# Mutations in a minibinder against ribonuclease VapC

The target is ribonuclease VapC from Actinomycetes.

Target sequence: MTICYLDTSAALKLLIEEAESDPLATWLTEQTANGLSLCSSFLLHTELYCAARRRRQLDMQSTASLLSGIELIDISREHLLNAARDTAGLRAADAIHLAVALNVRSDLLLTYDREMQQAALQRGLTVTAPR

Starting binder sequence: SEQVKQMLKVHRDMKSKLQEKSKEVEELDPGDEEERRIILAKLKLLPVAIQMLIKKIKNQGAPESVIKKHQDTEAKALKLLKEFQ

The two are predicted to dock like this:
């Protein structure tokens, strides 16, 4: 079973039509058929619902639909402490996502954020961003 | 079981969302290209979200009857998308 951790940048591409949205949707369709499991943290839940209240292109129902298909991992004190010790210079939300992805030993990090990609590669975590 | 009841509740919510999107398609002003673009993005998302949900409930050991209900809704979402394009 392949475990893929999805961050906010990838989730937004599924919720808002962008150039990478169709390749991302196609890739997810193929990978889930081949046994890929998606996870993220409960931080994603907060981020997407807050964004849905602020952005015209997002709505609560589409956000709920997306989140229903993702395994959301509870954020622990250990996750927060590990995020604080990370030396990549990430913003707090991104550092927490990376810490959770590493803690559950994800096989892949699905992100379109370049700083997240670089930080993950330095920790030996495989990155994907279908285009 | 309580897990199965939750799966069926999620399915009913997903089915309701599909019905709402069908209404948006019927009510679309043919000349409103921006609204059309927004509706298309939502229609593209729905089959993907249902497929991810099907994988998740299979991993949780969902009965075949529950999986079938979700698959039927996925098929309807794909049909609506195809007809809109």
């Amino acid at each position: 079973m392949t475990i893929c951790y999805l961050d906010t940048s990838a989730a937004l591409k599924l919720l808002i039509e962008e150039a990478e949205s169709d390749p991302l949707a196609t890739w997810l369709t193929e990978q889930t058929a081949n046994g890929l499991s998606l996870c993220s943290s409960f931080l994603l839940h907060t981020e997407l619902y807050c964004a849905a209240r602020r952005r015209r292109q997002l709505d609560m129902q589409s956000t709920a639909s997306l989140l229903s298909g993702i395994e959301l991992i509870d954020i622990s004190r250990e996750h927060l402490l590990n995020a604080a010790r990370d030396t990549a210079g990430l913003r707090a939300a991104d550092a927490i996502h990376l810490a959770v992805a590493l803690n559950v030993r994800s096989d892949l990090l699905l992100t379109y954020d370049r700083e997240m990609q670089q930080a993950a590669l330095q920790r030996g975590l495989t990155v994907t961003a279908p285009r | 079981s309580e897990q199965v009841k939750q799966m069926l509740k999620v399915h009913r919510d997903m089915k309701s969302k599909l019905q709402e999107k069908s209404k948006e398609v019927e009510e679309l002003d043919p000349g409103d290209e921006e609204e059309r673009r927004i509706i298309l993005a939502k229609l593209k998302l729905l089959p993907v979200a249902i497929q991810m949900l099907i994988k998740k409930i299979k991993n949780q050991g969902a009965p075949e009857s529950v999986i079938k209900k979700h698959q039927d809704t996925e098929a309807k979402a794909l049909k609506l998308l195809k007809e809109f394009q």

Every structure and effect described here is a prediction, and none rests on measurement.

## 1. E74R

The mutation E74R, in helix 3 of the binder, is predicted to boost binding greatly over the starting design. Glu74 has no stable contact with the target, and Arg74 only grazes target Thr29. More changes along the binder's helix 2: Gln51 gains a hydrogen bond to target Thr32, Lys55 settles against the same threonine, and Leu45 reaches target Leu66, while Ala41 draws away from target Glu17.

So light a direct contact hardly explains the gain. Reversing the charge may act indirectly, by changing the binder's electrostatics or the seating of helix 2. This mutant becomes the running best.

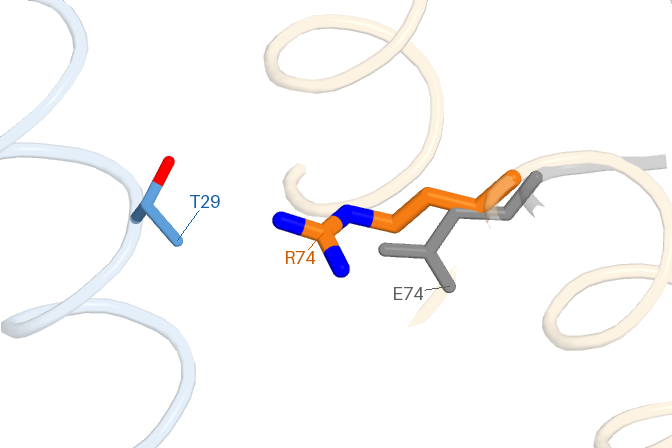
E74R beside target Thr29, with the old side chain in gray, the new one in orange and the target in blue. In every panel, a dashed line is a polar contact in that particular model; the description keeps to bonds found in a majority of the models.

## 2. L53S

With L53S in helix 2, predicted affinity falls far below that of the running best. Binder Leu53 rests against target Gly69, whereas the serine mutant has no reliable modelled placement on the target. Glycine leaves the backbone of a helix exposed, and a leucine can cover that surface. Serine is probably too short and polar to do the same, and Leu53 is retained.

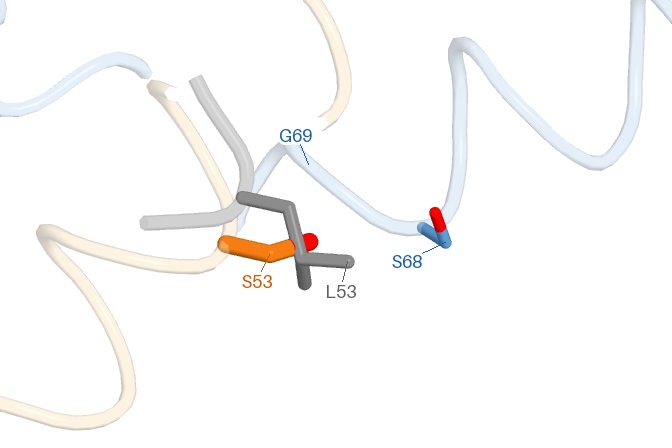
L53S with target Ser68 and Gly69.

## 3. E34L

E34L, near the start of helix 2, is strongly disfavored by the calculation. Binder Glu34 makes no lasting contact with the target, and the mutant complex is too uncertain to interpret, so the contacts do not explain the result. The glutamate may contribute through overall charge or helix stability, and it stays in the running best.

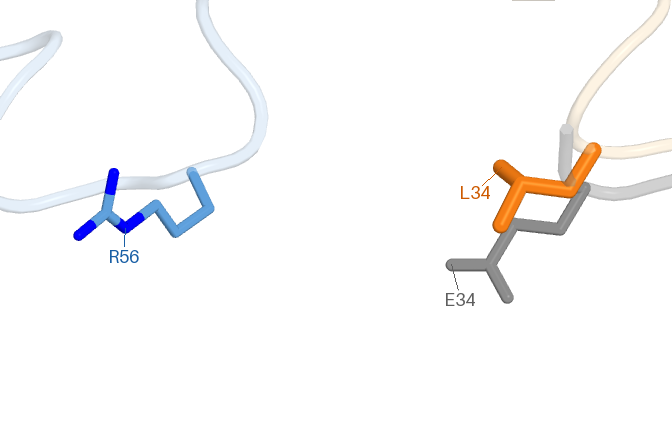
E34L with target Arg56.

## 4. L46D

The helix 2 mutation L46D is predicted to be very harmful. Binder Leu46 only brushes target Ser65, yet with aspartate in its place the binder has no dependable docked position. The leucine may matter mainly for the binder's own packing. Aspartate is costly to bury and forms helices poorly, so it could unsettle the helix that faces the target. The mutation is dropped.

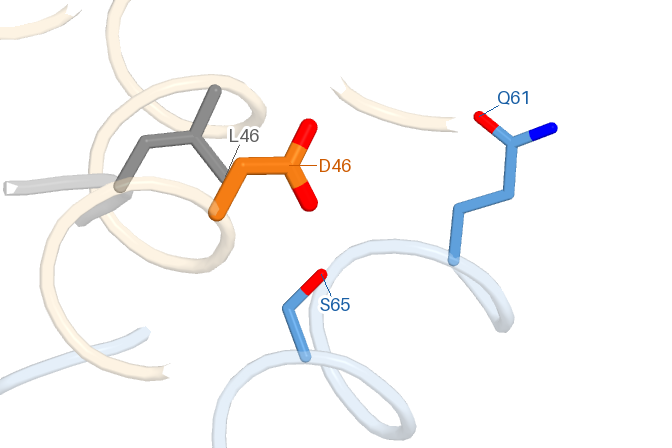
L46D, overlaid on the earlier design's pose, with target Gln61 and Ser65.

## 5. L53P

Placing proline in helix 2 through L53P is predicted to diminish binding sharply. The leucine that covers target Gly69 is removed, and the calculation yields no trustworthy arrangement of the complex. Proline lacks the backbone amide hydrogen that a helix needs, so it may add distortion to the loss of nonpolar coverage inferred for serine. The running best is unchanged.

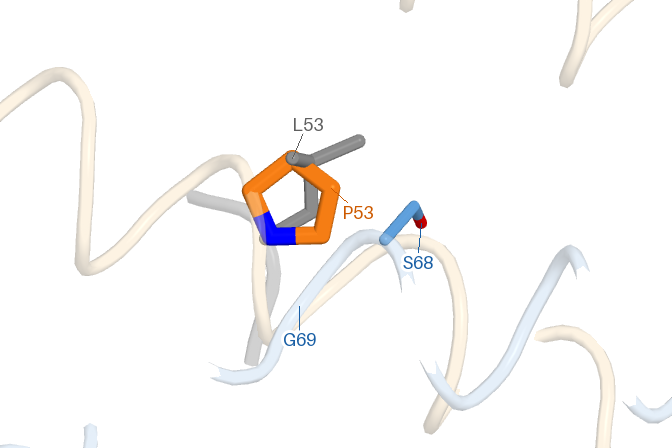
L53P, superimposed on the earlier design's pose, with target Ser68 and Gly69.

## 6. I38W

Predicted affinity falls steeply with I38W in helix 2. Binder Ile38 has no persistent partner on the target, while Trp38 lies against target Gln57, Leu58 and Asp59. Farther along the helix, binder Leu45 loses its contact with target Leu66.

The large indole ring may be accommodated only by shifting the helix or by crowding a partly polar patch. Touching more of the target does not in itself improve a design, and Ile38 is kept.

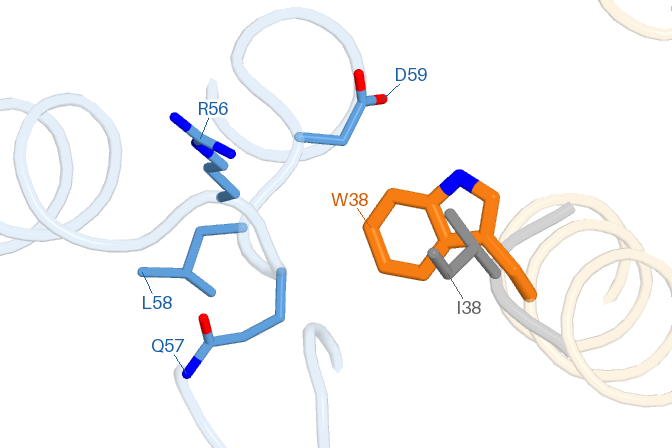
I38W with target Arg56, Gln57, Leu58 and Asp59.

## 7. K44N

The calculation heavily disfavors K44N, in the middle of helix 2. Binder Lys44 forms salt bridges with target Glu17 and Asp22, and the asparagine mutant cannot be placed with confidence. Asparagine is neutral and much shorter than lysine, so it probably leaves this acidic patch without a complementary charge. Lys44 remains.

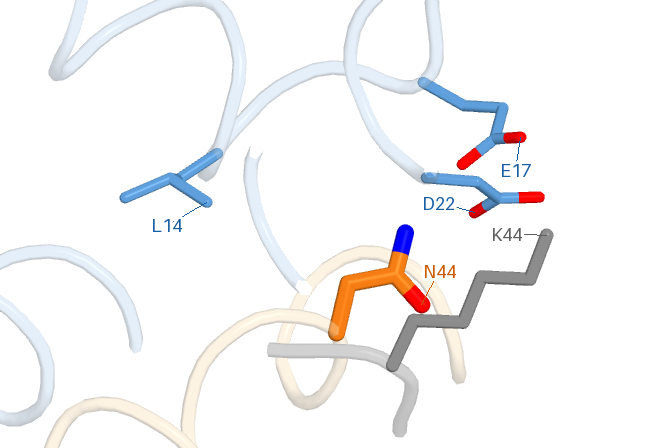
K44N, laid over the earlier design's pose, with target Leu14, Glu17 and Asp22.

## 8. K42H

K42H, also in helix 2, is predicted to be harmless, leaving the mutant about level with the running best. The salt bridge from binder Lys42 to target Asp59 gives way to a histidine that leans on Asp59 and hydrogen bonds to target Ser62. Meanwhile, binder Lys21 forms its own salt bridge with Asp59.

The new hydrogen bond and the substitute charge partner plausibly offset the loss. With no clear gain, the mutation is not carried forward.

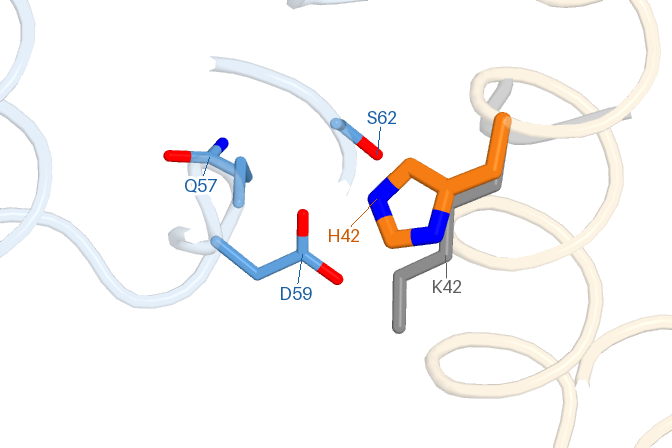
K42H with target Gln57, Asp59 and Ser62.

## 9. L45Y

A large drop in predicted affinity follows L45Y, at the center of helix 2. Binder Leu45 sits among target Leu14, Ser62 and Leu66. Tyr45 keeps Ser62 but meets target Leu15 in place of the other leucines, and binder Gln51 loses its hydrogen bond to target Thr32. This largely nonpolar site appears to suit a compact aliphatic side chain better than a long ring with a polar tip. Leu45 is retained.

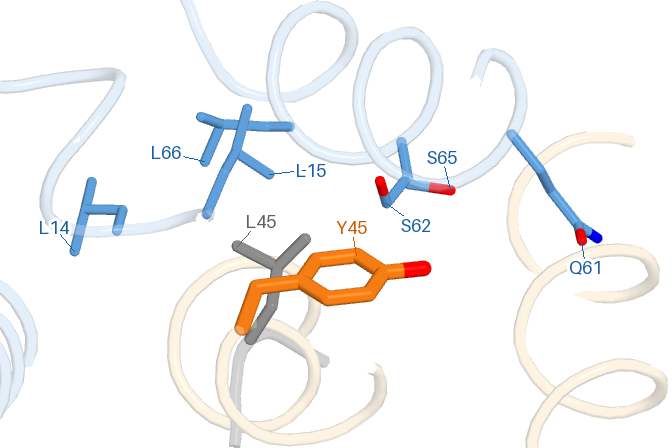
L45Y among target Leu14, Leu15, Ser62 and Leu66.

## 10. K55I

K55I, toward the end of helix 2, is predicted to be highly harmful. Binder Lys55 extends along target Thr32, Gly35 and Leu36, where a target helix gives way to a loop. No convincing bound arrangement emerges for the isoleucine mutant. A short, branched side chain probably cannot follow this surface as lysine does, and it offers no charged tip to the surrounding water. The running best keeps Lys55.

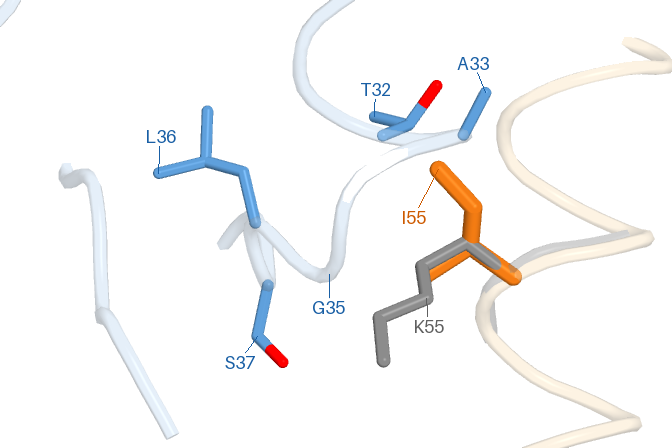
K55I, overlaid on the earlier design's pose, with target Thr32, Gly35 and Leu36.

## 11. K56Q

At the next position in helix 2, K56Q is predicted to diminish binding severely. Binder Lys56 donates hydrogen bonds to the backbone of target Ser68 and Ile70 and lies against Gly69 and Ile70. With glutamine, the binder's position on the target becomes uncertain. Glutamine can also donate hydrogen bonds, so the result suggests that lysine's reach or positive charge matters to these backbone carbonyls. The mutation is set aside.

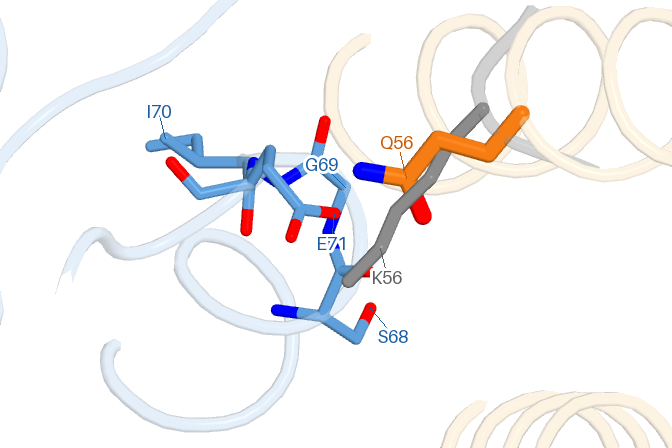
K56Q, superimposed on the earlier design's pose, with target Ser68, Gly69, Ile70 and Glu71.

## 12. L53K

The L53K mutant, altered in helix 2, is disfavored by a wide margin in the calculation. The modelled complex is too unreliable to show whether lysine replaces the leucine's contact with target Gly69. Lysine is long and readily helical, so length and helix propensity seem insufficient here. Together with serine and proline, it points to a need for nonpolar bulk, and Leu53 stays.

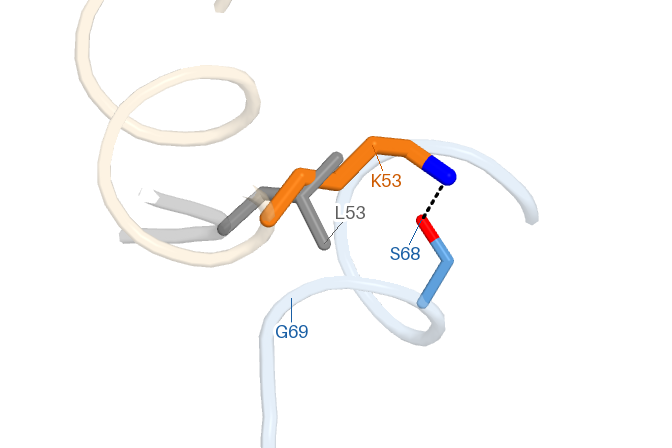
L53K with target Ser68 and Gly69.

## 13. L45Q

When L45Q is introduced into helix 2, predicted affinity falls markedly. The leucine that fits against target Leu14, Ser62 and Leu66 is replaced by an amide of broadly similar size, and the mutant has no well-defined docking geometry. Burying a polar group between target leucines is probably costly. Read alongside L45Y, this suggests that the site selects for both shape and hydrophobicity. The running best is unaltered.

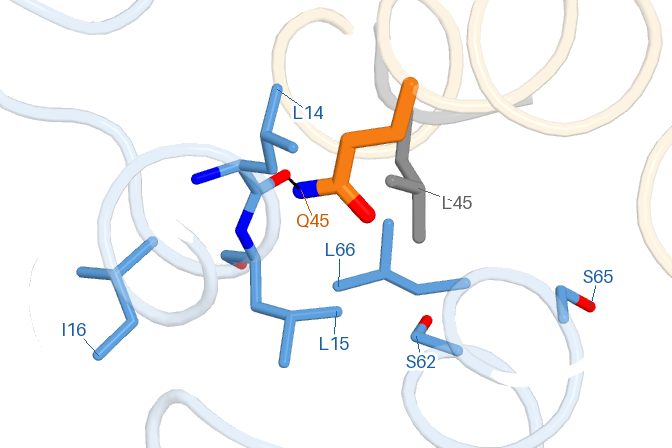
L45Q with target Leu14, Leu15, Ile16, Ser62, Ser65 and Leu66.

## 14. K55Y

The calculation strongly disfavors the helix 2 mutation K55Y. Binder Tyr55 preserves the lysine's contacts with target Thr32, Gly35 and Leu36, reaches Ser37 as well, and hydrogen bonds to the Gly35 backbone. Its neighbors on the binder give ground, however: Gln51 loses its hydrogen bond to target Thr32, Asn59 loses its hydrogen bond to target Ser37, and Lys56 no longer rests against target Ile70.

The ring's local gains appear to be outweighed by these losses, by the missing positive charge, or by both. The mutant is not kept.

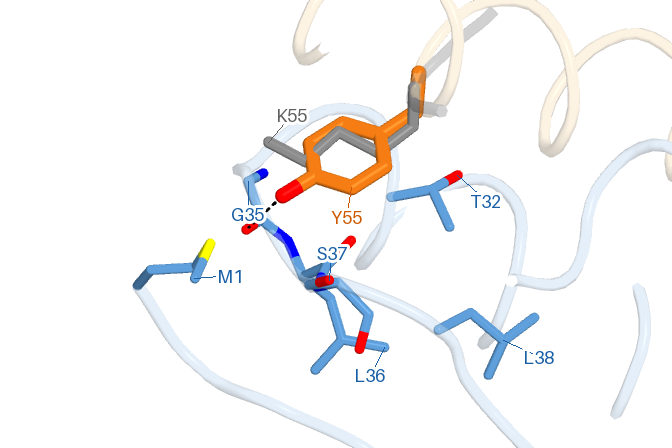
K55Y with target Thr32, Gly35, Leu36, Ser37 and Leu38.

## 15. K55L

K55L, at the same helix 2 position, is predicted to reduce affinity greatly. Where binder Lys55 runs along target Thr32, Gly35 and Leu36, the leucine mutant gives no credible geometry to compare. Leucine suits helices better than isoleucine does, so poor helix formation is an unlikely common cause. Isoleucine, tyrosine and leucine all remove a flexible, positively charged side chain, which is the simplest reading of their shared outcome. Lys55 is again retained.

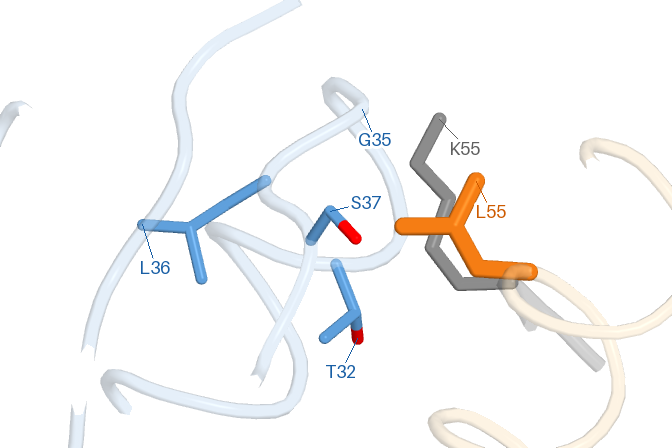
K55L with target Thr32, Gly35, Leu36 and Ser37.

## 16. A49F

A49F in helix 2 is predicted to be harmful. Binder Ala49 sits against target Ser65, and Phe49 extends beyond it to target Leu15 and Leu66. At the same time, binder Leu45 loses touch with target Ser62 and Leu66, and the salt bridge from binder Lys44 to target Glu17 disappears. The ring seems to compete for space with Leu45, one helical turn away, without repaying what it displaces. Ala49 stays.

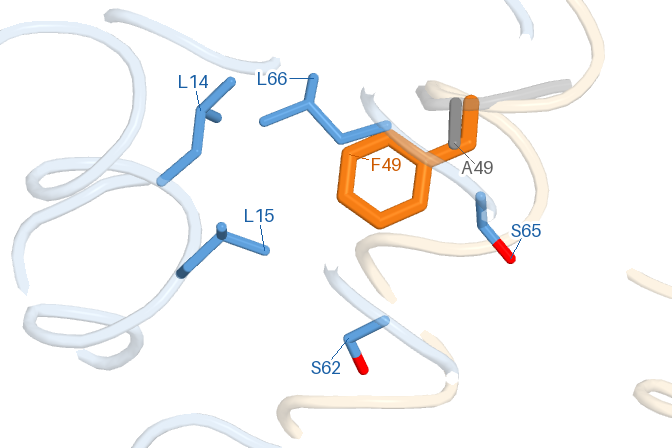
A49F with target Leu14, Leu15, Ser62, Ser65 and Leu66.

## 17. A41Y

With A41Y in helix 2, predicted affinity rises. Binder Ala41 only skims target Leu15 and Glu17, whereas Tyr41 lies against Glu17 and hydrogen bonds to the backbone of target Leu14. Binder Arg37 takes over from Lys44 as the salt-bridge partner of Glu17, and binder Lys17 gains hydrogen bonds to target Ser65 and the Gln61 backbone. Binder Leu45 loses its contacts with target Ser62 and Leu66.

The same losses accompany A49F, so they alone do not decide the outcome. Here the tyrosine probably compensates by filling space that alanine leaves open and anchoring itself to the target backbone. A41Y joins E74R in the running best.

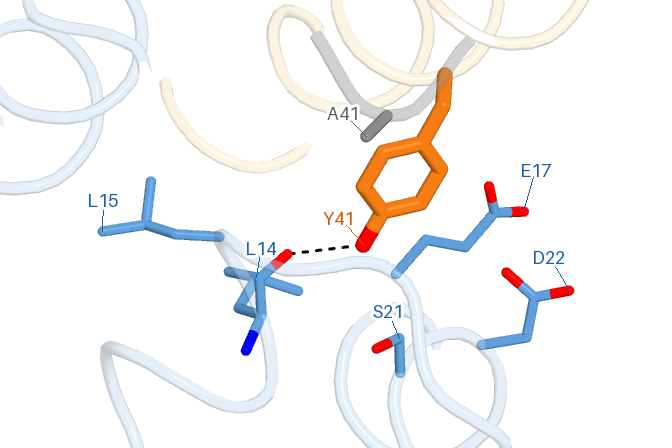
A41Y with target Leu14, Leu15, Glu17, Ser21 and Asp22.

## 18. K17H

The helix 1 mutation K17H is predicted to be helpful relative to the new running best. Binder Lys17 hydrogen bonds to target Ser65 and the backbone of target Gln61. His17 keeps the bond to Ser65 and trades the backbone bond for ring contact with target Gln61 and Ser62.

Elsewhere on the binder, Tyr41 gains packing against target Leu14 and Ile16, and Leu45 recovers target Ser62. Binder Lys21 loses a hydrogen bond to target Gln61, while binder Ala49 and Gln51 part from target Ser65 and Ala33, respectively. A compact ring that can both pack and hydrogen bond may fit this polar helix face more closely than lysine. The mutation is carried forward.

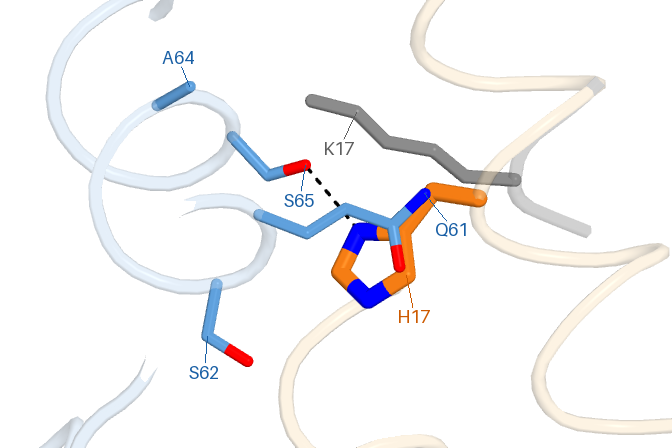
K17H with target Gln61, Ser62, Ala64 and Ser65.

## The best design and what the predictions favor

The best design overall combines E74R, A41Y and K17H. The calculation favors it strongly over the start and models its interface with confidence.

Final binder sequence: SEQVKQMLKVHRDMKSHLQEKSKEVEELDPGDEEERRIILYKLKLLPVAIQMLIKKIKNQGAPESVIKKHQDTRAKALKLLKEFQ

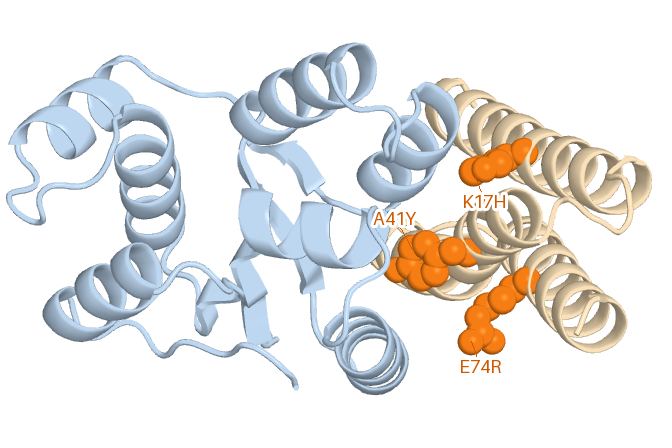
The whole final complex, with the target in pale blue, the binder in pale orange and the side chains that differ from the start as orange spheres.

The predictions favor a binder whose helix 2 presents a closely fitted nonpolar strip to VapC. Binder Leu45 meets target Leu14 and Ser62, binder Leu53 covers target Ser68 and Gly69, and a small residue at position 49 appears to leave them room. Binder Val48, against target Ala25, and Met52, against target Leu38, Leu66, Gly69 and Ile70, complete the strip, although neither is varied here. Tyrosine at binder position 41 extends it toward the target's Ile16 and Glu17 loop and adds a backbone hydrogen bond.

Around this strip, the predictions favor long, positively charged side chains: Lys44 at target Asp22, Lys55 along target Thr32, Gly35 and Leu36, and Lys56 at the backbone of target Ser68 and Ile70. Binder Arg37 pairs with target Glu17, and position 42, facing target Asp59, accepts lysine or histidine. Outside helix 2, histidine is preferred at binder position 17, against target Gln61, Ser62 and Ser65, and arginine is much preferred to glutamate at position 74.

The predictions disfavor polar replacements for the binder's leucines at 45, 46 and 53, proline at 53, neutral replacements for the lysines at 44, 55 and 56, and large rings at 38, 45, 49 and 55. They also caution against treating residues with little target contact, such as binder Glu34 and Leu46, as free to change.